Protein C10 from Chironomini presents a mixed chemical surface. Aromatic and aliphatic side chains on its helices lie beside charged groups and a loop rich in proline and serine, so a binder has to cover nonpolar surface while accommodating its polar neighbours.

The target sequence is MSHSINLETTRSILIDILKAITLPENSKRINDAKSASGKETIKFFQNVFPIVMEIQMQVVTKYGFAGREGLVLYEQLVREFENTDQEIARLREQIRQNYLPPMSSGSSPDILI

The starting design, a 63-residue minibinder, is SLKELLEKIEALKAQLDALYEERKKNGDDDNEELEKEIESLEKKFFDLLEKYFFLEFFRQLNQ

Computed backbone of the complex, before any changes:
């Protein structure tokens, strides 16, 4: 494997993934899957996670990471940058929010009205 | 196995739910140690979820 990426390419890939997630057809797919999941955390993940992974896979293919094996390699490489770069960590968290339910809001509310 | 990993994930969720009930039972009491424990377990829970479903996504392709 001669695939490697630098910091700027990693940032570009992550931005492209976020742009792809916001495309109307993809946003609709994600929102429909969220609606179909109801309130069950595991079912939410089962329905939404594959859609986001498919979008990521399509984007990273443009950078030479083909198929699901390419996505696995990409994920391994990006984790190294995520551990040392705050902007990459922030972008990765934004992507994760599309398939991870907010757990801290699922308990009794601390909200004042 | 993937089934065993899912069982671990569900066990963590049960632990989190118990801590959420403890926080609710305490009302307005600011318990810094309880909040740190909740945050730590939430991070572990989400990390395991991501690993489980990423492996499941990859495994389904190899079937």
């Amino acid at each position: 494997m001669s695939h490697s990426i630098n910091l700027e390419t990693t940032r570009s890939i992550l931005i492209d993934i976020l742009k792809a997630i916001t495309l109307p057809e993809n946003s609709k797919r994600i929102n429909d899957a969220k609606s179909a999941s109801g309130k069950e955390t595991i079912k939410f993940f089962q329905n939404v996670f594959p859609i986001v992974m498919e979008i990521q896979m399509q984007v990273v293919t443009k950078y030479g990471f083909a198929g699901r094996e390419g996505l696995v390699l990409y994920e391994q490489l990006v984790r190294e940058f995520e551990n040392t770069d705050q902007e990459i960590a922030r972008l990765r968290e934004q992507i994760r929010q599309n398939y991870l339910p907010p757990m801290s809001s699922g308990s009794s509310p601390d909200i004042l009205i | 196995s993937l089934k065993e990993l899912l069982e671990k994930i569900e066990a963590l969720k049960a632990q989190l739910d118990a801590l959420y009930e403890e926080r609710k039972k305490n009302g307005d009491d600011d318990n810094e140690e309880l909040e740190k424990e909740i945050e730590s377990l939430e991070k572990k829970f989400f990390d395991l979820l991501e690993k489980y479903f990423f492996l499941e996504f990859f495994r389904q392709l190899n079937q």

All structures and binding outcomes here are computed predictions, not measurements.

The binder has two helices and initially meets the target through helix 2. Its F45, F46, L49, F53, F54, F57, F58 and L61 form a hydrophobic stripe, E42 rests against target M103, and E50 makes a salt bridge with target R96 and a hydrogen bond to target Y99. Each candidate is built from and compared with the parent sequence, the best design so far. Target residues are always labelled as such, and all others belong to the binder.

The K25A, D30I candidate is predicted to bind the target better. Neither position 25 in helix 1 nor position 30 in the loop has a steady target contact before or after, although Y20 now reaches target M103. The benefit may be indirect, perhaps through the turn between the helices, and cannot be assigned to either edit alone. Both enter the parent sequence.

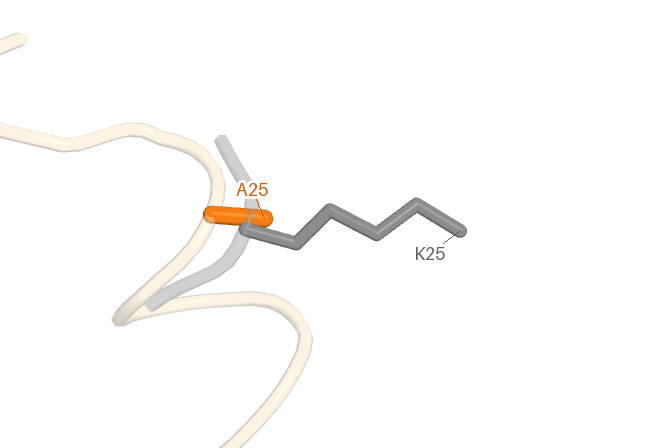
K25A is shown with the old side chain gray and the new one orange; target residues, blue in close-ups, are too distant to appear here. Here and below, any dashes link polar atoms that lie close in one sampled model; the text follows the consensus of the predictions, so the two can differ.

The computed outcome for Y20F, F46A and L61E, relative to the parent sequence, is a loss. No reliable pose emerges. In the parent, Y20 lies against target M103 and S104, F46 nestles among target F45, R96, Y99, L100 and P101, and L61 touches target R68. Alanine would leave much of the space at 46 empty, a plausible cost, though the other edits may contribute.

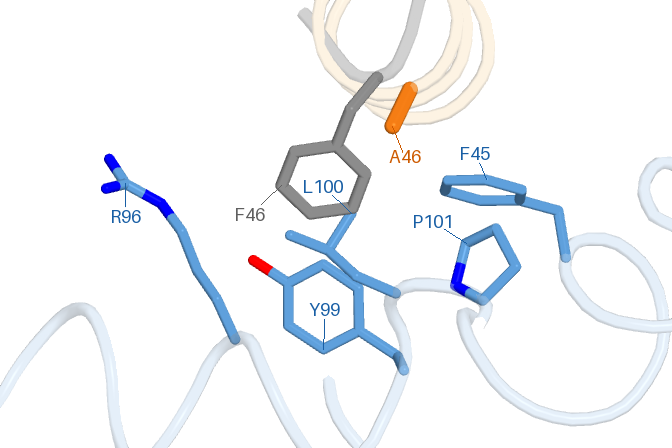
F46A is shown with target F45, R96, Y99, L100 and P101.

Modelling suggests that E10S with E50Y leaves affinity about where it was. Position 10 in helix 1 stays off the interface. Y50 gives up the glutamate's bonds to target R96 and Y99, but lies against target F49 and hydrogen-bonds to target E75. One set of interactions seems to compensate for the other, and the parent sequence stands.

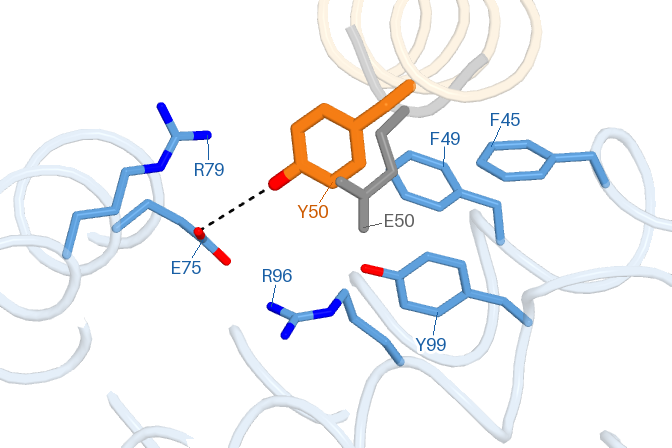
E50Y is shown with target F45, F49, E75, R79, R96 and Y99.

Predicted binding strength for L16S with R23Y is far lower than for the parent sequence. Both sit in helix 1, where L16 only grazes target M103 and R23 only grazes target S104, and the candidate cannot be placed with confidence. Such light contacts do not explain so large a loss. Serine may weaken the helix or its packing against helix 2.

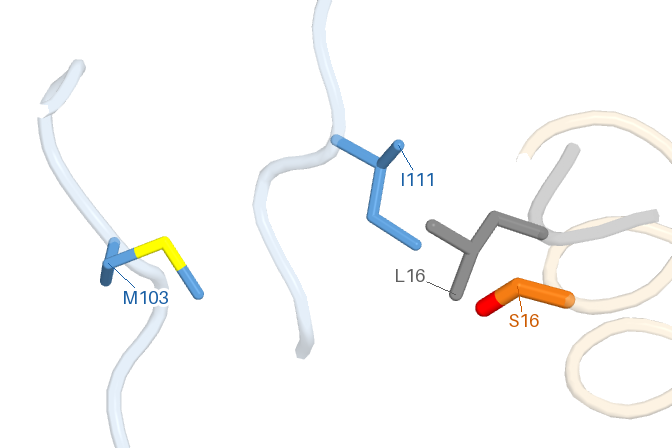
L16S is shown near target M103 and I111.

For F46K with Q60D, the expected strength of binding shrinks. The pose is again uncertain. Q60 has no steady partner in the parent, whereas F46 sits among target F45, Y99, L100 and P101. Lysine would bring a positive charge into this largely nonpolar setting, close to target R96, which makes it the likelier cause.

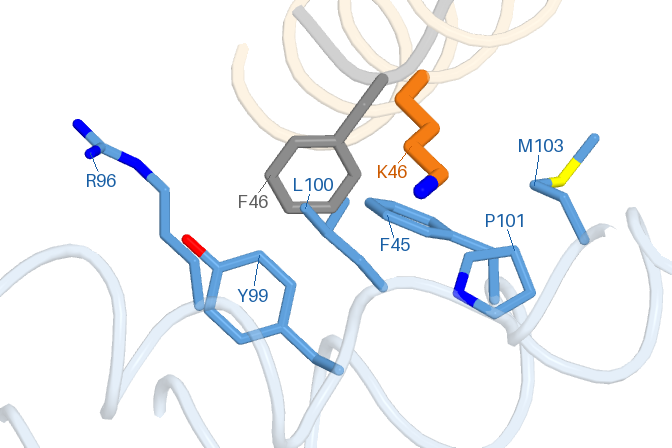
F46K is shown with target F45, R96, Y99, L100, P101 and M103.

The F46L candidate is predicted to bind worse. Leucine keeps target P101 and picks up target M103, but loses target F45, R96, Y99 and L100. Elsewhere, Y20 moves from target M103 to target G106 and S107, and F57 leaves target E54. In this parent, the smaller side chain appears unable to span the target's helices and loop as the ring does.

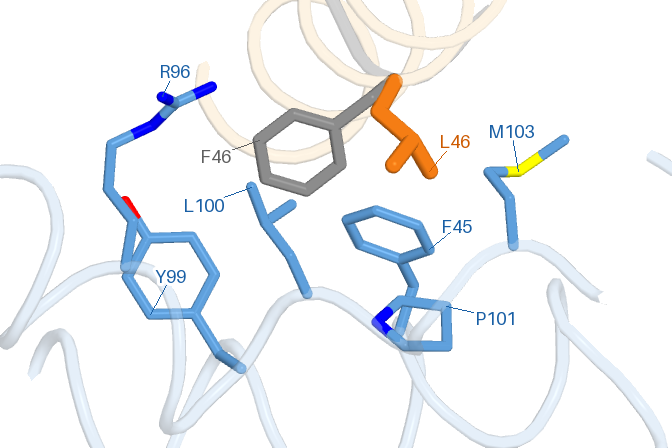
F46L is shown among target F45, R96, Y99, L100, P101 and M103.

The modelled outcome for Y20M with F53Y is a loss. M20 drops the tyrosine's contacts with target M103 and S104. Y53 keeps target F45, Q46 and F49 and adds a hydrogen bond to that glutamine, but loses target I42. The pose shifts, and binder F45 leaves target M103. Either edit could be responsible, and the added hydrogen bond does not rescue the pair.

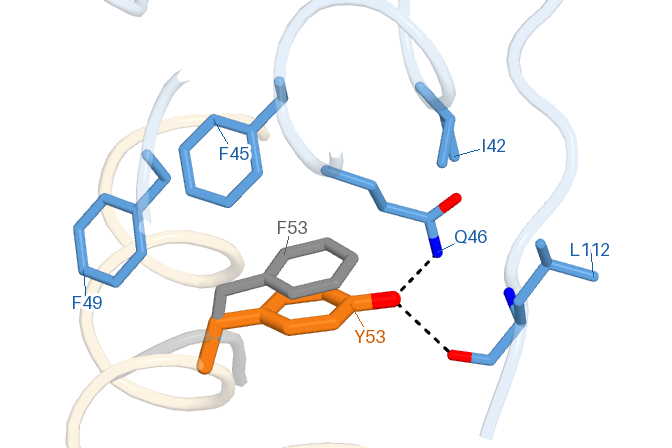
F53Y is shown with target I42, F45, Q46, F49 and L112.

The prediction for Q60A leaves affinity roughly unchanged. The glutamine, near the end of helix 2, has no steady contact, and alanine merely brushes target R68. This side chain seems to contribute little, and the edit is not carried forward.

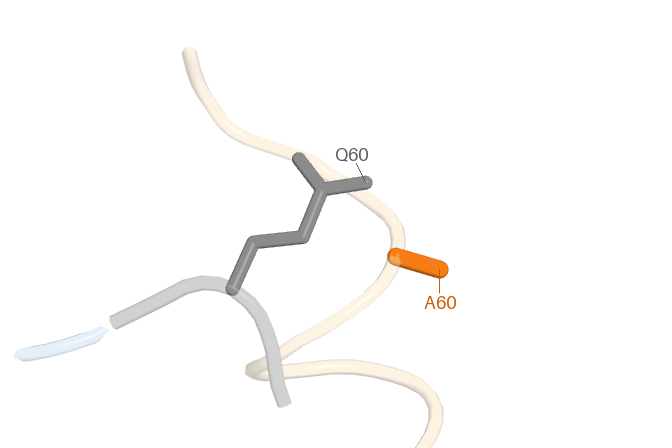
Q60A is shown with the old binder laid onto the new pose and no target residue close enough to draw.

Computed binding strength for E10M with F53L falls far below that of the parent sequence. No dependable pose is found. In the parent, E10 is away from the target, while F53 lies against target I42, F45, Q46 and F49. Losing a flat ring beside the target's aromatic side chains is the more plausible cause, although the edit is not isolated.

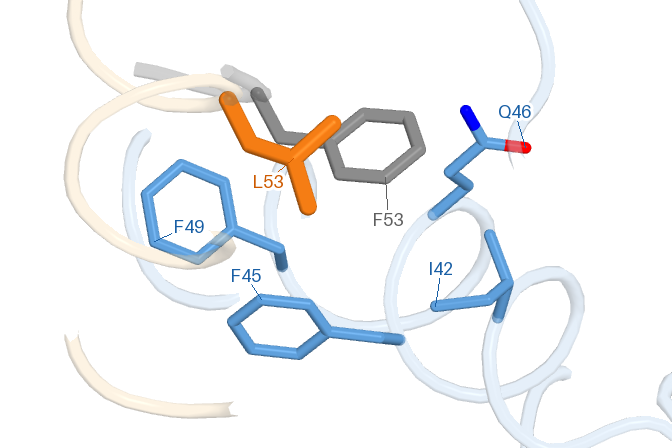
F53L is shown with target I42, F45, Q46 and F49.

With E10D, Y20F and L49M, predicted binding weakens. Position 10 remains out of contact, and M49 touches target I42 and F45 just as leucine does. F20, lacking the tyrosine hydroxyl, no longer holds target M103 and S104, and F57 loses target E54. The clearest local change is at position 20, but the three edits cannot be separated.

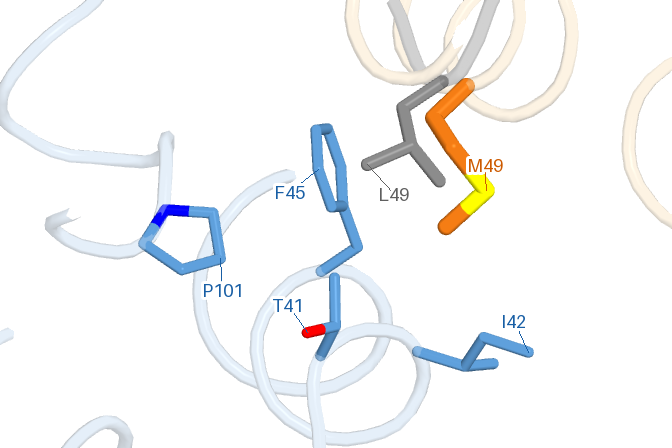
L49M is shown with target T41, I42, F45 and P101.

The E10K, K13Q candidate is expected to bind worse. K10 is as detached as the glutamate it replaces. Further along helix 1, position 13 exchanges faint contacts with target T41, P109 and I111 for a faint one with target I42. The binder shifts, taking Y20 and F45 off target M103 and F57 off target E54. That repositioning may matter more than either side chain's own contacts.

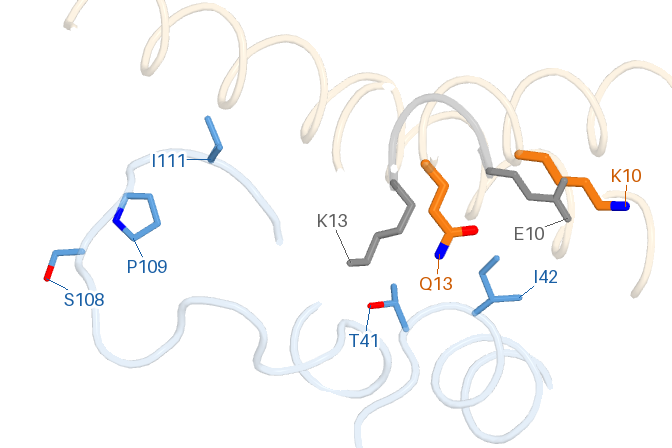
K13Q and E10K are shown with target T41, I42, S108, P109 and I111.

The computed outcome for L49A with Q60N is a wash. A49 keeps target F45 but loses target I42, and position 60 still has no partner. Binder F45 now meets target F45, while E42 leaves target M103. The neighbouring ring may make up for the missing leucine, suggesting that bulk at 49 is dispensable. Neither edit is kept.

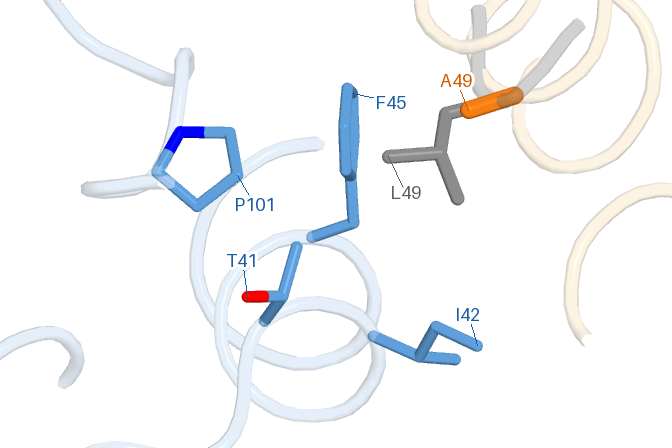
L49A is shown with target T41, I42, F45 and P101.

Modelling suggests that F58M leaves affinity about where it was. Methionine keeps target R68 and trades target V72 for target L71. The pose shifts, and Y20, E42 and F45 all part from target M103. A flexible nonpolar chain seems an adequate substitute for this ring, but the parent sequence stays as it is.

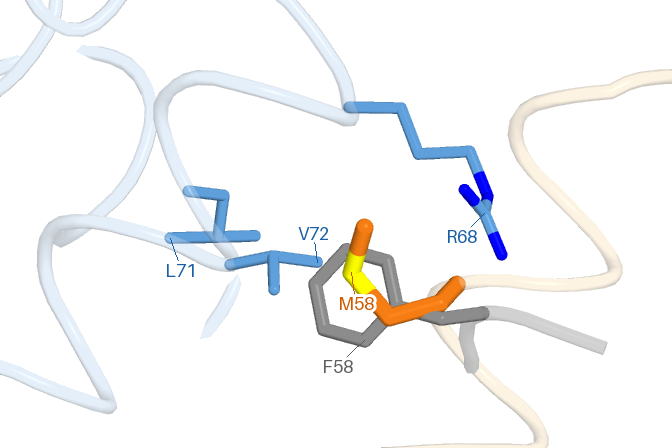
F58M is shown with target R68, L71 and V72.

Predicted binding strength for F58L is higher than for the parent sequence. Leucine touches target R68 and V72, as phenylalanine does, but the binder settles differently. D47 and E50 gain salt bridges with target R79, although K51 also approaches that like charge and Y20 and F45 lose target M103. The compact, branched side chain may permit a seating with better charge pairing overall. F58L joins the parent sequence.

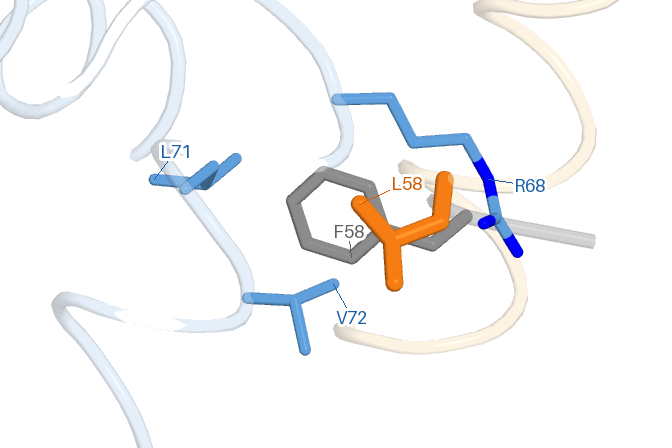
F58L is shown with target R68, L71 and V72.

For K13F, E42V and E50Y together, the modelled strength of binding persists. F13 adds target I111 to the lysine's contact with target I113, while V42 leaves target M103 and only skims the target's tail. Y50 loses the salt bridges with target R79 and R96, but lies among target F45, F49 and Y99 and hydrogen-bonds to target E75. Like-charge pairings of E50 with target E75 and K51 with target R79 also disappear. These changes appear to balance, and none of the edits is kept.

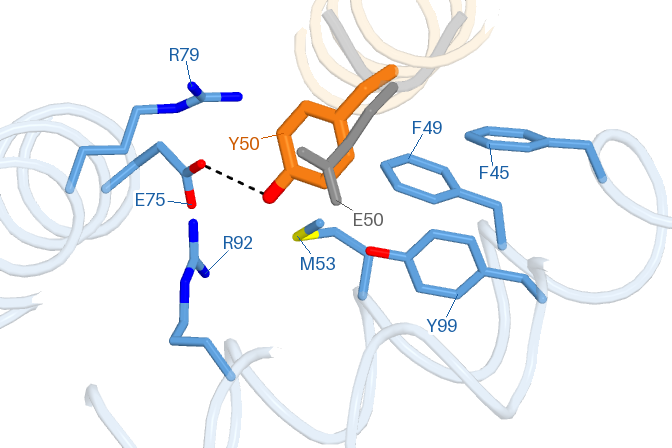
E50Y is shown with target F45, F49, M53, E75, R79, R92 and Y99.

The E42Y, F53L, F57S candidate is predicted to bind far worse. F57 covers target P50, M53, E54, M57 and L71, whereas serine abandons that patch and scarcely reaches target R68. L53 keeps target F45 and F49 but loses target Q46. Y42 gains hydrogen bonds to the backbone of target P101 and P102. Stripping two rings from the middle of the interface probably outweighs anything those bonds supply.

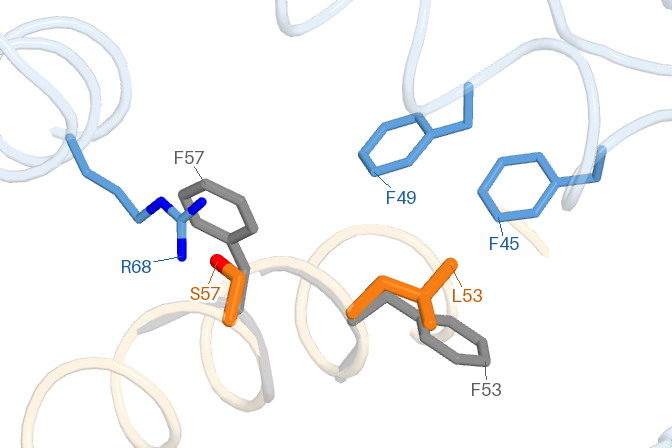
F57S and F53L are shown with target F45, F49 and R68, with the old binder laid onto the new pose.

The expected outcome for L58D with L61K is a loss. D58 gives up target R68 and V72 and forms no steady salt bridge with the arginine. K61 still touches target R68, a like charge, but loses target M57. The pose shifts, and the bridge from D47 to target R79 breaks. This end of helix 2 seems better served by nonpolar packing than by charge.

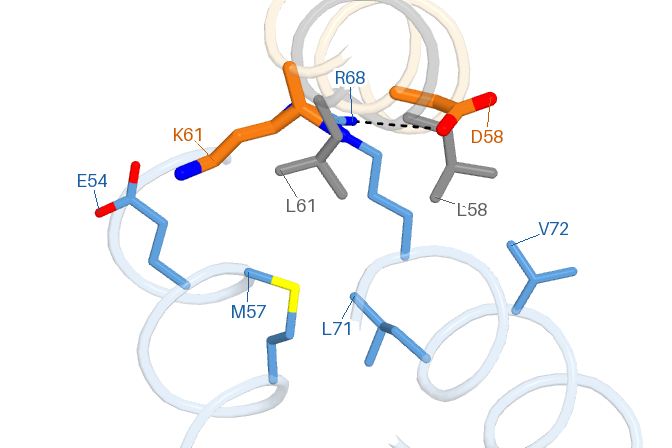
L61K and L58D are shown with target E54, M57, R68, L71 and V72.

The prediction for D29Y leaves affinity close to that of the parent sequence. Neither side chain at this loop position makes steady contact with the target, which fits the neutral result. L49 loses target I42 without evident cost, and the edit is set aside.

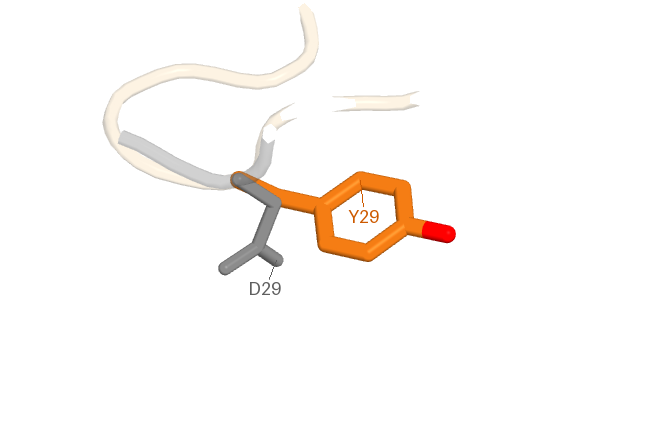
D29Y is shown with no target residue close enough to draw.

Computed binding strength for K13Q, F46L and L49G is higher than for the parent sequence. Position 13 leaves target I113 to hydrogen-bond with target T41 and lie against target I42. L46 loses target T41 and L100 but keeps target F45, P101 and M103, while G49 loses target I42 and only grazes target F45. In the shifted pose, I9 meets target I42, R23 hydrogen-bonds to target S104 and E39 touches target S105. The salt bridges to target R79 go, as does its repulsive pairing with K51.

F46L alone and K13Q with E10K both lower predicted binding in an earlier parent, so context seems to matter. Removing the side chain at 49 may let helix 1 approach and help L46 retain target F45, though L58 is also new since those candidates and no single edit can take the credit. All three are carried forward.

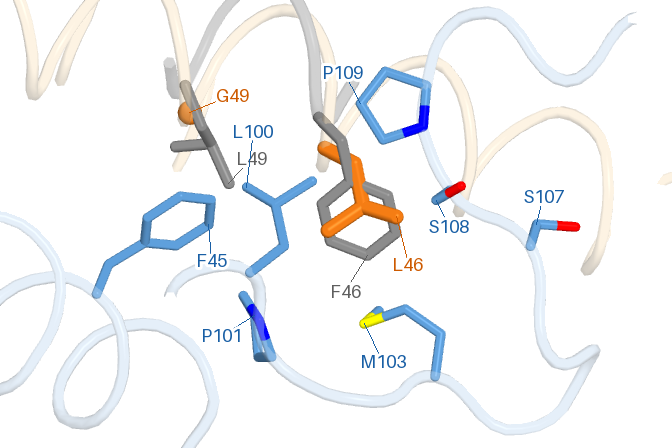
F46L and L49G are shown with target F45, L100, P101, M103, S107, S108 and P109.

The best design overall carries K13Q, K25A, D30I, F46L, L49G and F58L. It is predicted to bind far better than the start, with a confidently modelled interface.

Its sequence is SLKELLEKIEALQAQLDALYEERKANGDDINEELEKEIESLEKKFLDLGEKYFFLEFLRQLNQ

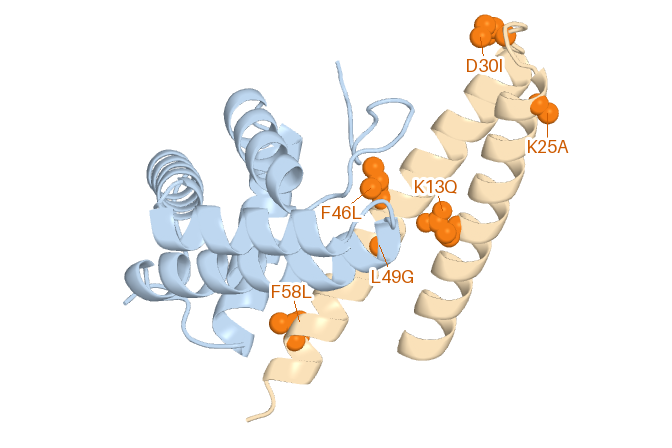
The final complex is shown with the target pale blue, the binder pale orange and the side chains that differ from the start as orange spheres.

For this target, the predictions favor an aromatic centre on helix 2, with F53 against target F45, Q46 and F49, F54 against target F49, M53 and L71, and F57 across target P50, M53 and M57. Every candidate that replaces F53 or F57 fares worse, though always alongside other edits, and the case for F54 rests on contacts alone. Nonpolar side chains suit the flanks, with leucines at 58 and 61 beside target R68, and F45 and a sizeable hydrophobic residue at 46 near target M103. Leucine at 46 is favored only in the setting that includes Q13, G49 and L58, and position 49 can be small.

Polar groups complete the rim. E50 pairs with target R96 and Y99, though tyrosine appears to serve about as well. Q13 bonds to target T41, R23 to target S104, and E42 to target S104 and S105. With the caution due to edits made in groups, the predictions disfavor alanine or lysine at 46, charges at 58 and 61, the L16S and R23Y pair in helix 1, and smaller side chains in place of the rings at 53 and 57.